Designing a minibinder against a fungal ferroxidase

This site on a ferroxidase from Agaricomycotina poses a problem of mixed chemistry. Its strands and flanking turns set nonpolar side chains and prolines among hydroxyl groups and charges, and a 63-residue helical binder has to accommodate them all. Every structure and outcome here is a computational prediction, and none comes from an assay.

Target sequence: MNPSPLSAEDYHKLSDRAMDNILESLEEAIDAGVGRNAEEGWESGVLTLSCGPHGTYVLNKQPPNQQIWLSSPLSGPKRYDYSLGVWFYTRDGSTLKQLMEAELAELAGESVGVWVERR

Starting binder: MKLSDEEKKKLYKEIREEAEKMSLKELIELMKSLEANGFYDPEIGEIVFNVLAERNAEEAAEQ

Computed backbone of the complex, before any changes:
Amino acid sequence: MNPSPLSAEDYHKLSDRAMDNILESLEEAIDAGVGRNAEEGWESGVLTLSCGPHGTYVLNKQPPNQQIWLSSPLSGPKRYDYSLGVWFYTRDGSTLKQLMEAELAELAGESVGVWVERR
Amino acid sequence: MKLSDEEKKKLYKEIREEAEKMSLKELIELMKSLEANGFYDPEIGEIVFNVLAERNAEEAAEQ
């Protein structure tokens, strides 16, 4: 899957939407009592999710590459491109939504819904 | 100000060396500061992200 070029305006619109959706998903999960010791943060284009002893997820926008970058304490660094309506990882074709849901479910011991591209 | 290719390489090396001294928390704050100031040098972004990922893996392994 090859990423399509975006205008700078479209990149920011789409990436901000994804970050806002992810943040809202995490806030709802934490408010519902999912994931002990979890704490989210959002400032200056950087989203953090502190998972206590499991470490910290860091997501940030990377405008020069038109990507969203993720540092996962479980699976390491990944860089997501946007194409065909999804943020995807070109190395294996997985999506940001798939990674977040799979890893957070592993850490929390229960399903965690994460909106990314759409609510 | 315009830097030569060699001056850029030296700057990036120095930035990497300084980032490697930072904790995960300090690297996160650096990343936020770069974005807040609109500083979008792709190589600096890559340096900070790579060092952050390494630090993140080190802290997770210490559990």

Each round makes one or more swaps in the baseline, the best binder so far, and is judged against it.

1. What is the call on F49→N + N50→D: keep, cut, or indifferent? Cut; predicted binding worsens greatly. In the baseline, F49 on the binder's third helix lies against target W69, L70, S71, P77 and R79, while binder N50 hydrogen-bonds to that arginine. The variant cannot be placed reliably on the target. Losing the broad aromatic ring is a plausible cause, though the swaps are not separated.

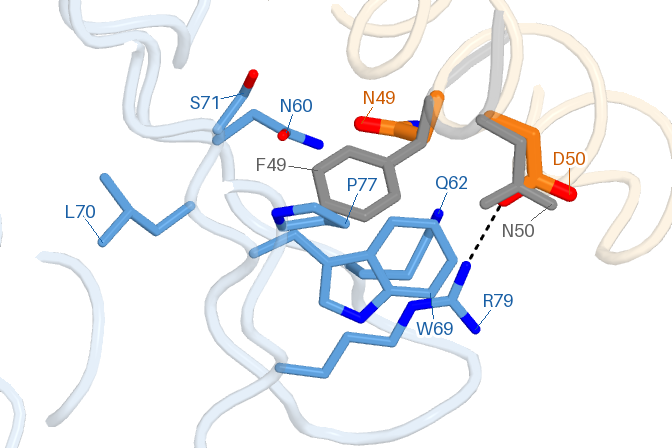
F49→N + N50→D near target W69, P77 and R79, with old side chains gray, new ones orange and target residues blue. These views use one predicted model apiece and draw its polar contacts as dashes; the text follows the consensus of the predictions, so the two can differ.

2. Does N56→E reduce predicted binding? Yes, sharply, so it is dropped. Binder N56, also on the third helix, hydrogen-bonds to target S71 and the backbone of target T56, and rests against target P73. With glutamate, no dependable complex emerges. A longer, charged side chain probably fits this space poorly.

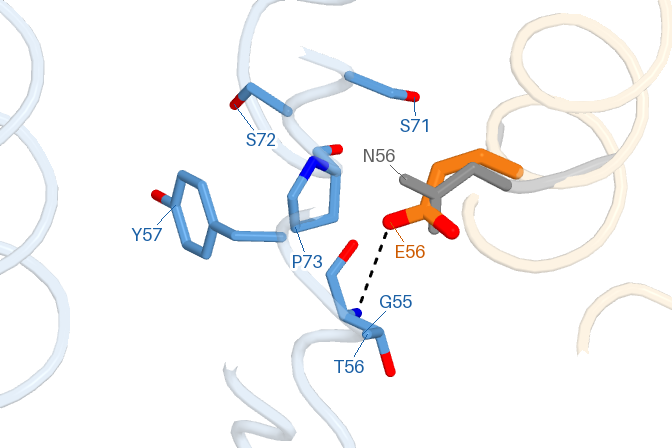
N56→E beside target T56, S71 and P73.

3. Is the target expected to be bound less tightly after F49→P + A53→H? Yes, far less tightly, and the pair is discarded. The binding arrangement becomes uncertain. Proline removes the binder's aromatic ring and tends to disrupt helices, while histidine adds bulk where binder A53 meets target P77. Either could be responsible.

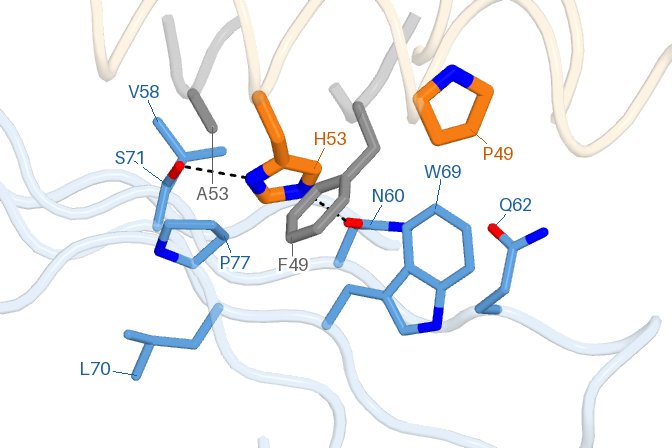
F49→P + A53→H near target W69, S71 and P77.

4. Keep, cut, or indifferent on A36→L + Y40→W? Indifferent; predicted binding is about flat, and the baseline stands. At the binder's second-helix position 36, leucine only grazes target S44, as alanine does. Binder loop residue Y40 lies against target P63 and P64, whereas tryptophan finds no lasting contact, suggesting that this tyrosine's packing is dispensable.

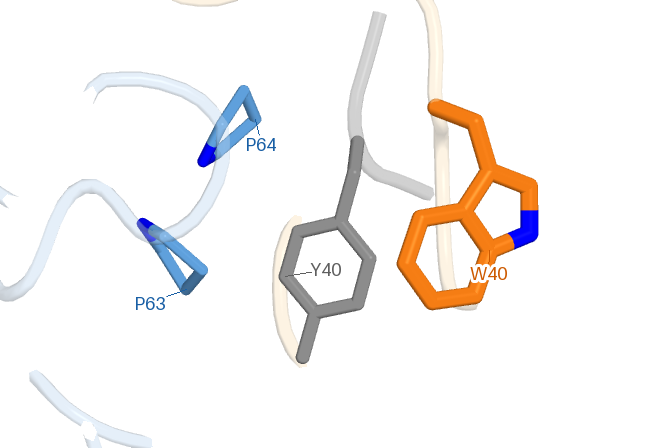
Y40→W near target P63 and P64.

5. Does A36→T weaken modelled binding? No, it holds about level, and the swap is not adopted. Threonine's hydroxyl turns a glancing contact with target S44 into a hydrogen bond, and binder Y40 gains another with target Q62. These bonds may do little more than replace bonds to water.

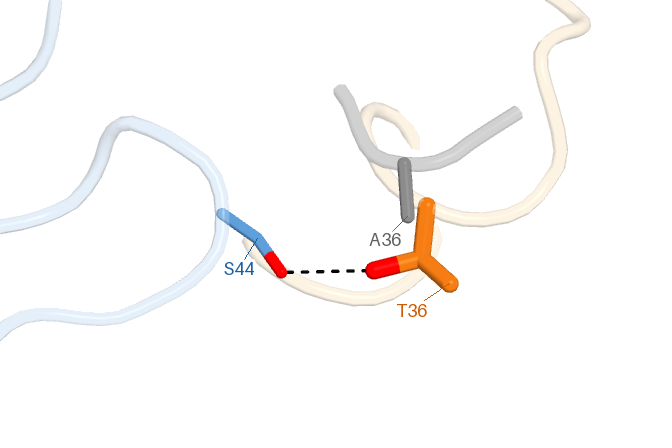
A36→T beside target S44.

6. Will the predicted hold on the target loosen after A53→D + Q63→M? Yes, it loosens, so neither stays. Binder A53 touches only target P77, while aspartate also reaches target G76 and S71, hydrogen-bonding to the serine. At the binder's tip, methionine meets target P53 just as glutamine does. Partly burying a charge may cost more than the new bond repays, but the aspartate is not tested alone.

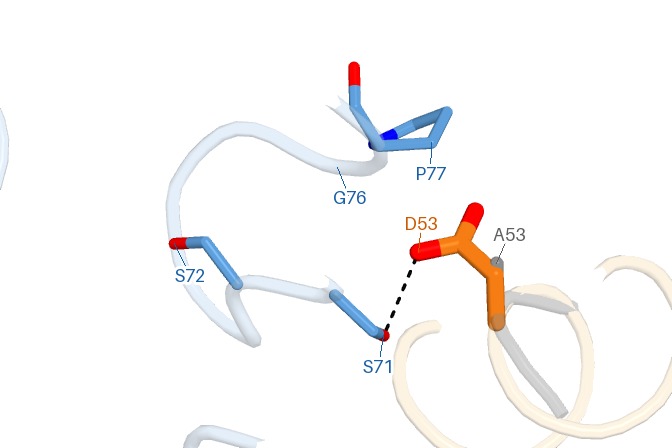
A53→D beside target S71, G76 and P77.

7. What is the verdict on E35→L? Keep; predicted binding improves, and this becomes the baseline. Glutamate on the binder's second helix lies against target S44, whereas leucine settles against target G45. Glycine leaves its backbone accessible, and a nonpolar side chain can probably cover it more cheaply than a carboxylate that must shed water.

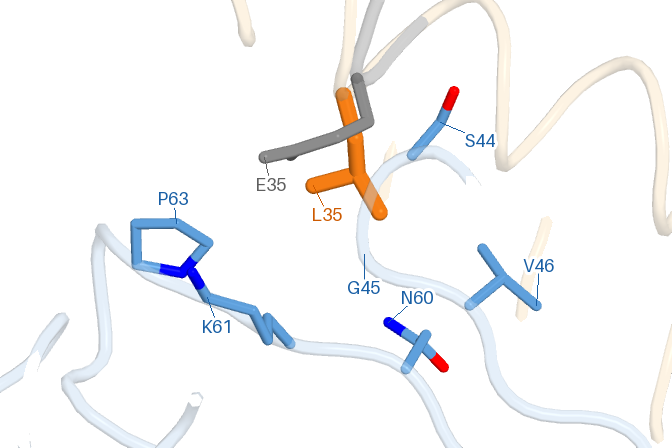
E35→L near target S44, G45 and K61.

8. Does Y40→E + L52→I reduce computed binding? Yes, it does, and the pair is rejected. Binder Y40 now hydrogen-bonds to target Q62 and touches target P64, and glutamate gives up both. Isoleucine at third-helix position 52 retains leucine's contact with target V58. Elsewhere, binder L35 and F39 gain contacts with target K61 and P63 respectively, but binder E29 comes near the like-charged target E43. That repulsion may contribute, though neither swap can be singled out.

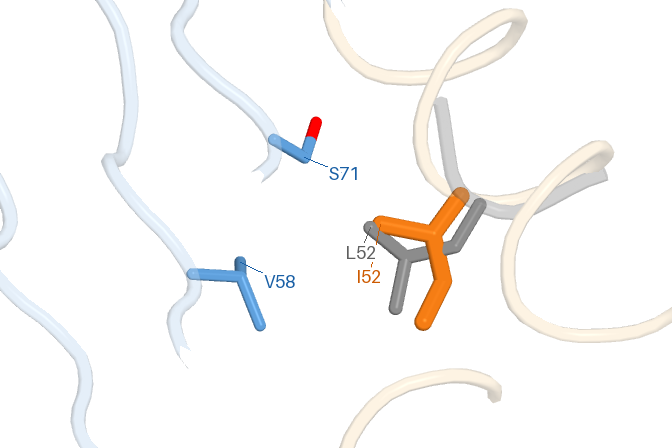
L52→I near target V58 and S71.

9. Is the target predicted to be held less tightly after Y40→E + N56→V? No, more tightly, and both swaps join the baseline. Glutamate again loses the tyrosine's contacts. Valine gives up asparagine's hydrogen bonds to target T56 and S71, and instead nestles against target S71 and P73. Binder L24 also gains contact with target T56, and binder L35 with target K61. Compact nonpolar packing may suit this spot better than polar bonding, but the credit belongs to the pair.

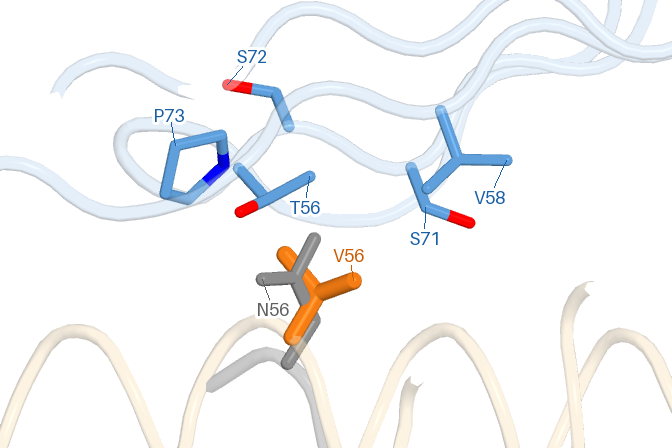
N56→V among target T56, S71 and P73.

10. Keep, cut, or indifferent on N50→D + V56→L? Cut; predicted binding is much worse. No trustworthy complex forms in the model. Binder N50 only brushes target R79 in this baseline, while binder V56 sits against target S71 and P73. Leucine, like glutamate earlier, may reach too far for that space, although the aspartate clouds the comparison.

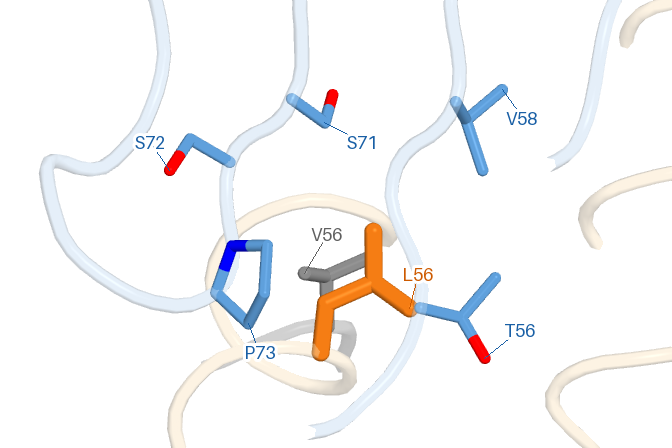
V56→L beside target S71 and P73.

11. Does A60→L reduce predicted binding? Yes, by a wide margin, so alanine stays. Near the end of the binder's third helix, A60 rests on target P73. Leucine keeps that contact and adds target H54. The added contact evidently does not help, perhaps because the bulk disturbs how the helix is seated.

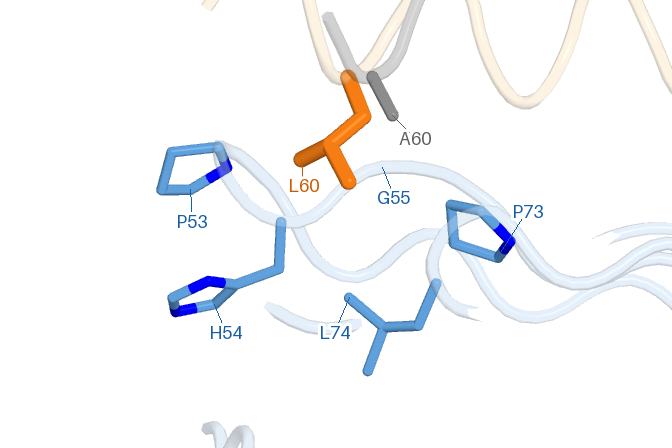
A60→L near target H54 and P73.

12. Should we expect looser binding after E46→R + N50→G? Yes, far looser, and both are discarded. Binder E46, on the third helix, leans on target W69 and forms a salt bridge with target R79, which binder N50 just skims. The variant has no reliable placement. Arginine would face a like charge, and glycine could destabilize the helix, so both are suspects.

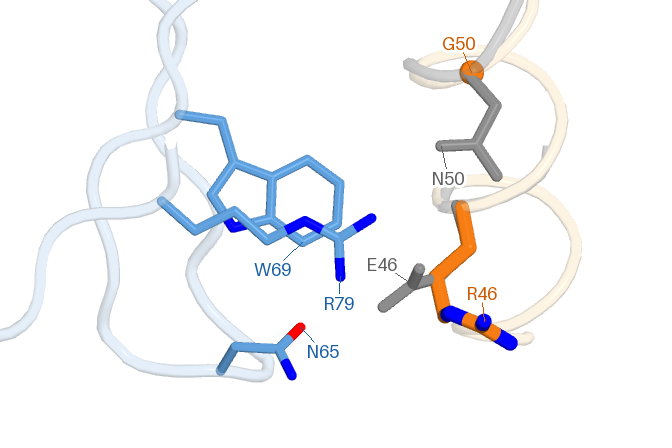
E46→R + N50→G, laid onto the earlier design's pose, near target W69 and R79.

13. What is the call on V51→A + L52→I? Keep; predicted binding improves, making this the baseline. Binder position 51 has no sustained target contact with either side chain, and isoleucine meets target V58 as leucine does. Further along, binder E59 gains a hydrogen bond to target T56. The helix may settle differently, but since L52→I also appears in the losing pair of round 8, it cannot claim the gain alone.

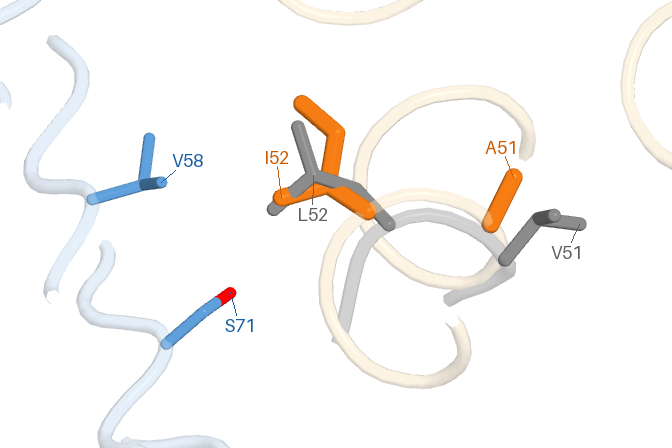
V51→A + L52→I near target V58 and S71.

14. Does K2→N weaken predicted binding? No, it stays about the same, and the baseline is unchanged. Neither residue, in the binder's opening loop, engages the target, which likely explains why losing the charge matters little.

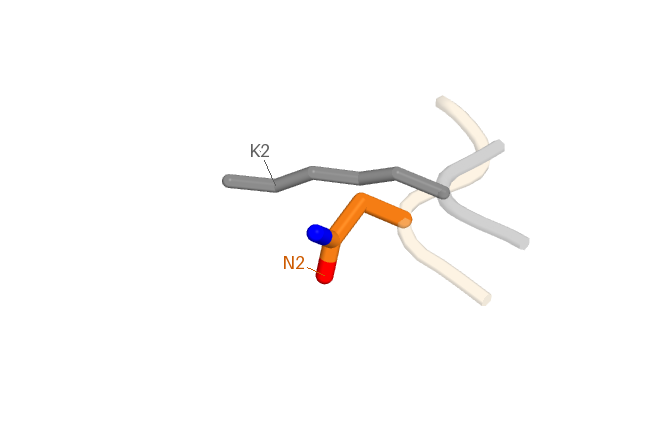
K2→N, with no target residue close enough to draw.

15. Will modelled binding be less tight after E17→K + N50→D? No, about equally tight, so the pair is not carried forward. Position 17 on the binder's first helix makes no lasting target contact either way. Aspartate turns binder N50's faint contact with target R79 into a salt bridge, without a net gain. Its tolerance here suggests that the partner swaps drive the losses in rounds 1 and 10, though the baselines differ.

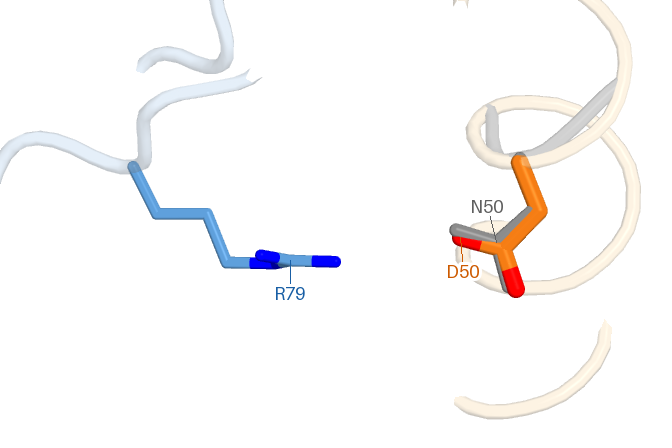
N50→D beside target R79.

16. Keep, cut, or indifferent on E20→K + P42→A? Indifferent; computed binding is roughly flat, and the baseline remains. Binder position 20, on the first helix, stays out of the interface. P42, at the start of the binder's third helix, lies against target P64, while alanine only brushes target Q62, P64 and N65. The contact between the prolines seems to contribute little.

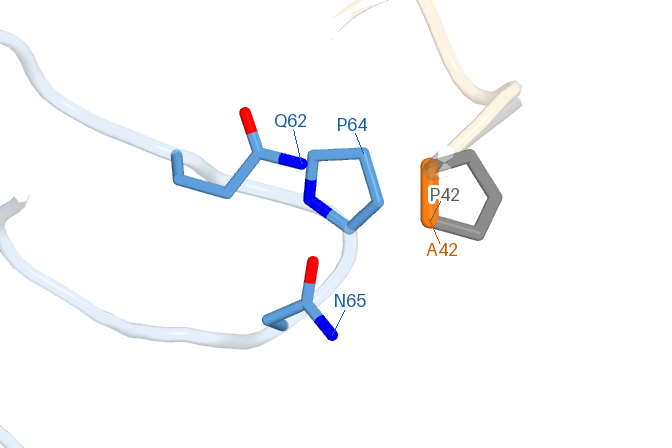
P42→A near target Q62, P64 and N65.

17. Does D41→N + A60→G reduce predicted binding? Yes, severely, and both are rejected. Binder loop residue D41 only grazes target P64, and asparagine loses even that. Glycine trades binder A60's packing on target P73 for faint contacts with target H54 and P73, while binder V56 picks up target S72. Losing alanine's methyl group and helix preference may explain the drop, though the loop swap could contribute.

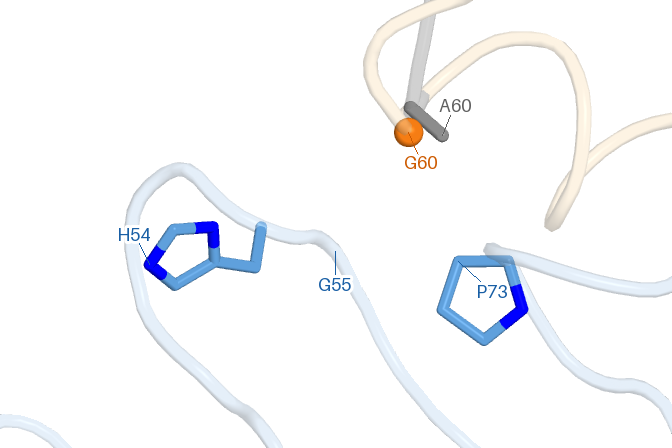
A60→G near target H54 and P73.

The best design overall comes from round 13 and carries E35→L + Y40→E + V51→A + L52→I + N56→V. It is predicted to bind far better than the start, with a confidently modelled interface.

Final binder: MKLSDEEKKKLYKEIREEAEKMSLKELIELMKSLLANGFEDPEIGEIVFNAIAERVAEEAAEQ

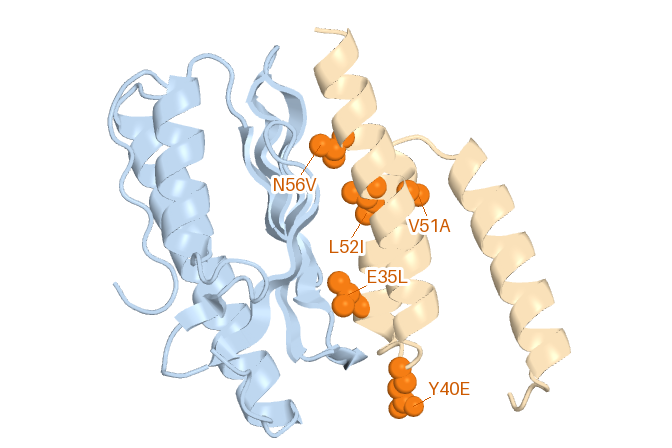
The final complex, with the target pale blue, the binder pale orange and side chains that differ from the start as orange spheres.

What does this target want from a binder? The predictions favor a largely nonpolar face across two helices. On the binder's second helix, L24, I28 and M31 cover target T56, T48, V58, V46 and N60. Leucine is preferred to glutamate at binder position 35, over target G45, and binder F39 in the next loop covers target Q62 through P64.

On the third helix, they favor retaining aromatic F49 against target W69, L70, P77 and R79, with an aliphatic residue at binder position 52 against target V58. Compact side chains suit the binder positions beyond: alanine at 53 against target P77, and valine at 56 and alanine at 60 against target P73. Polar support comes from binder K32 pairing with target E43, binder E46 with target R79, and binder E59 with target T56.

The predictions argue against glutamate at binder position 56 and leucine at 60. On the weaker evidence of paired swaps, they also discourage replacing binder F49, reversing the charge at 46, enlarging 53, placing leucine at 56 or shrinking 60 to glycine. Extra polar bonds from binder positions 36 and 50 bring no evident predicted gain.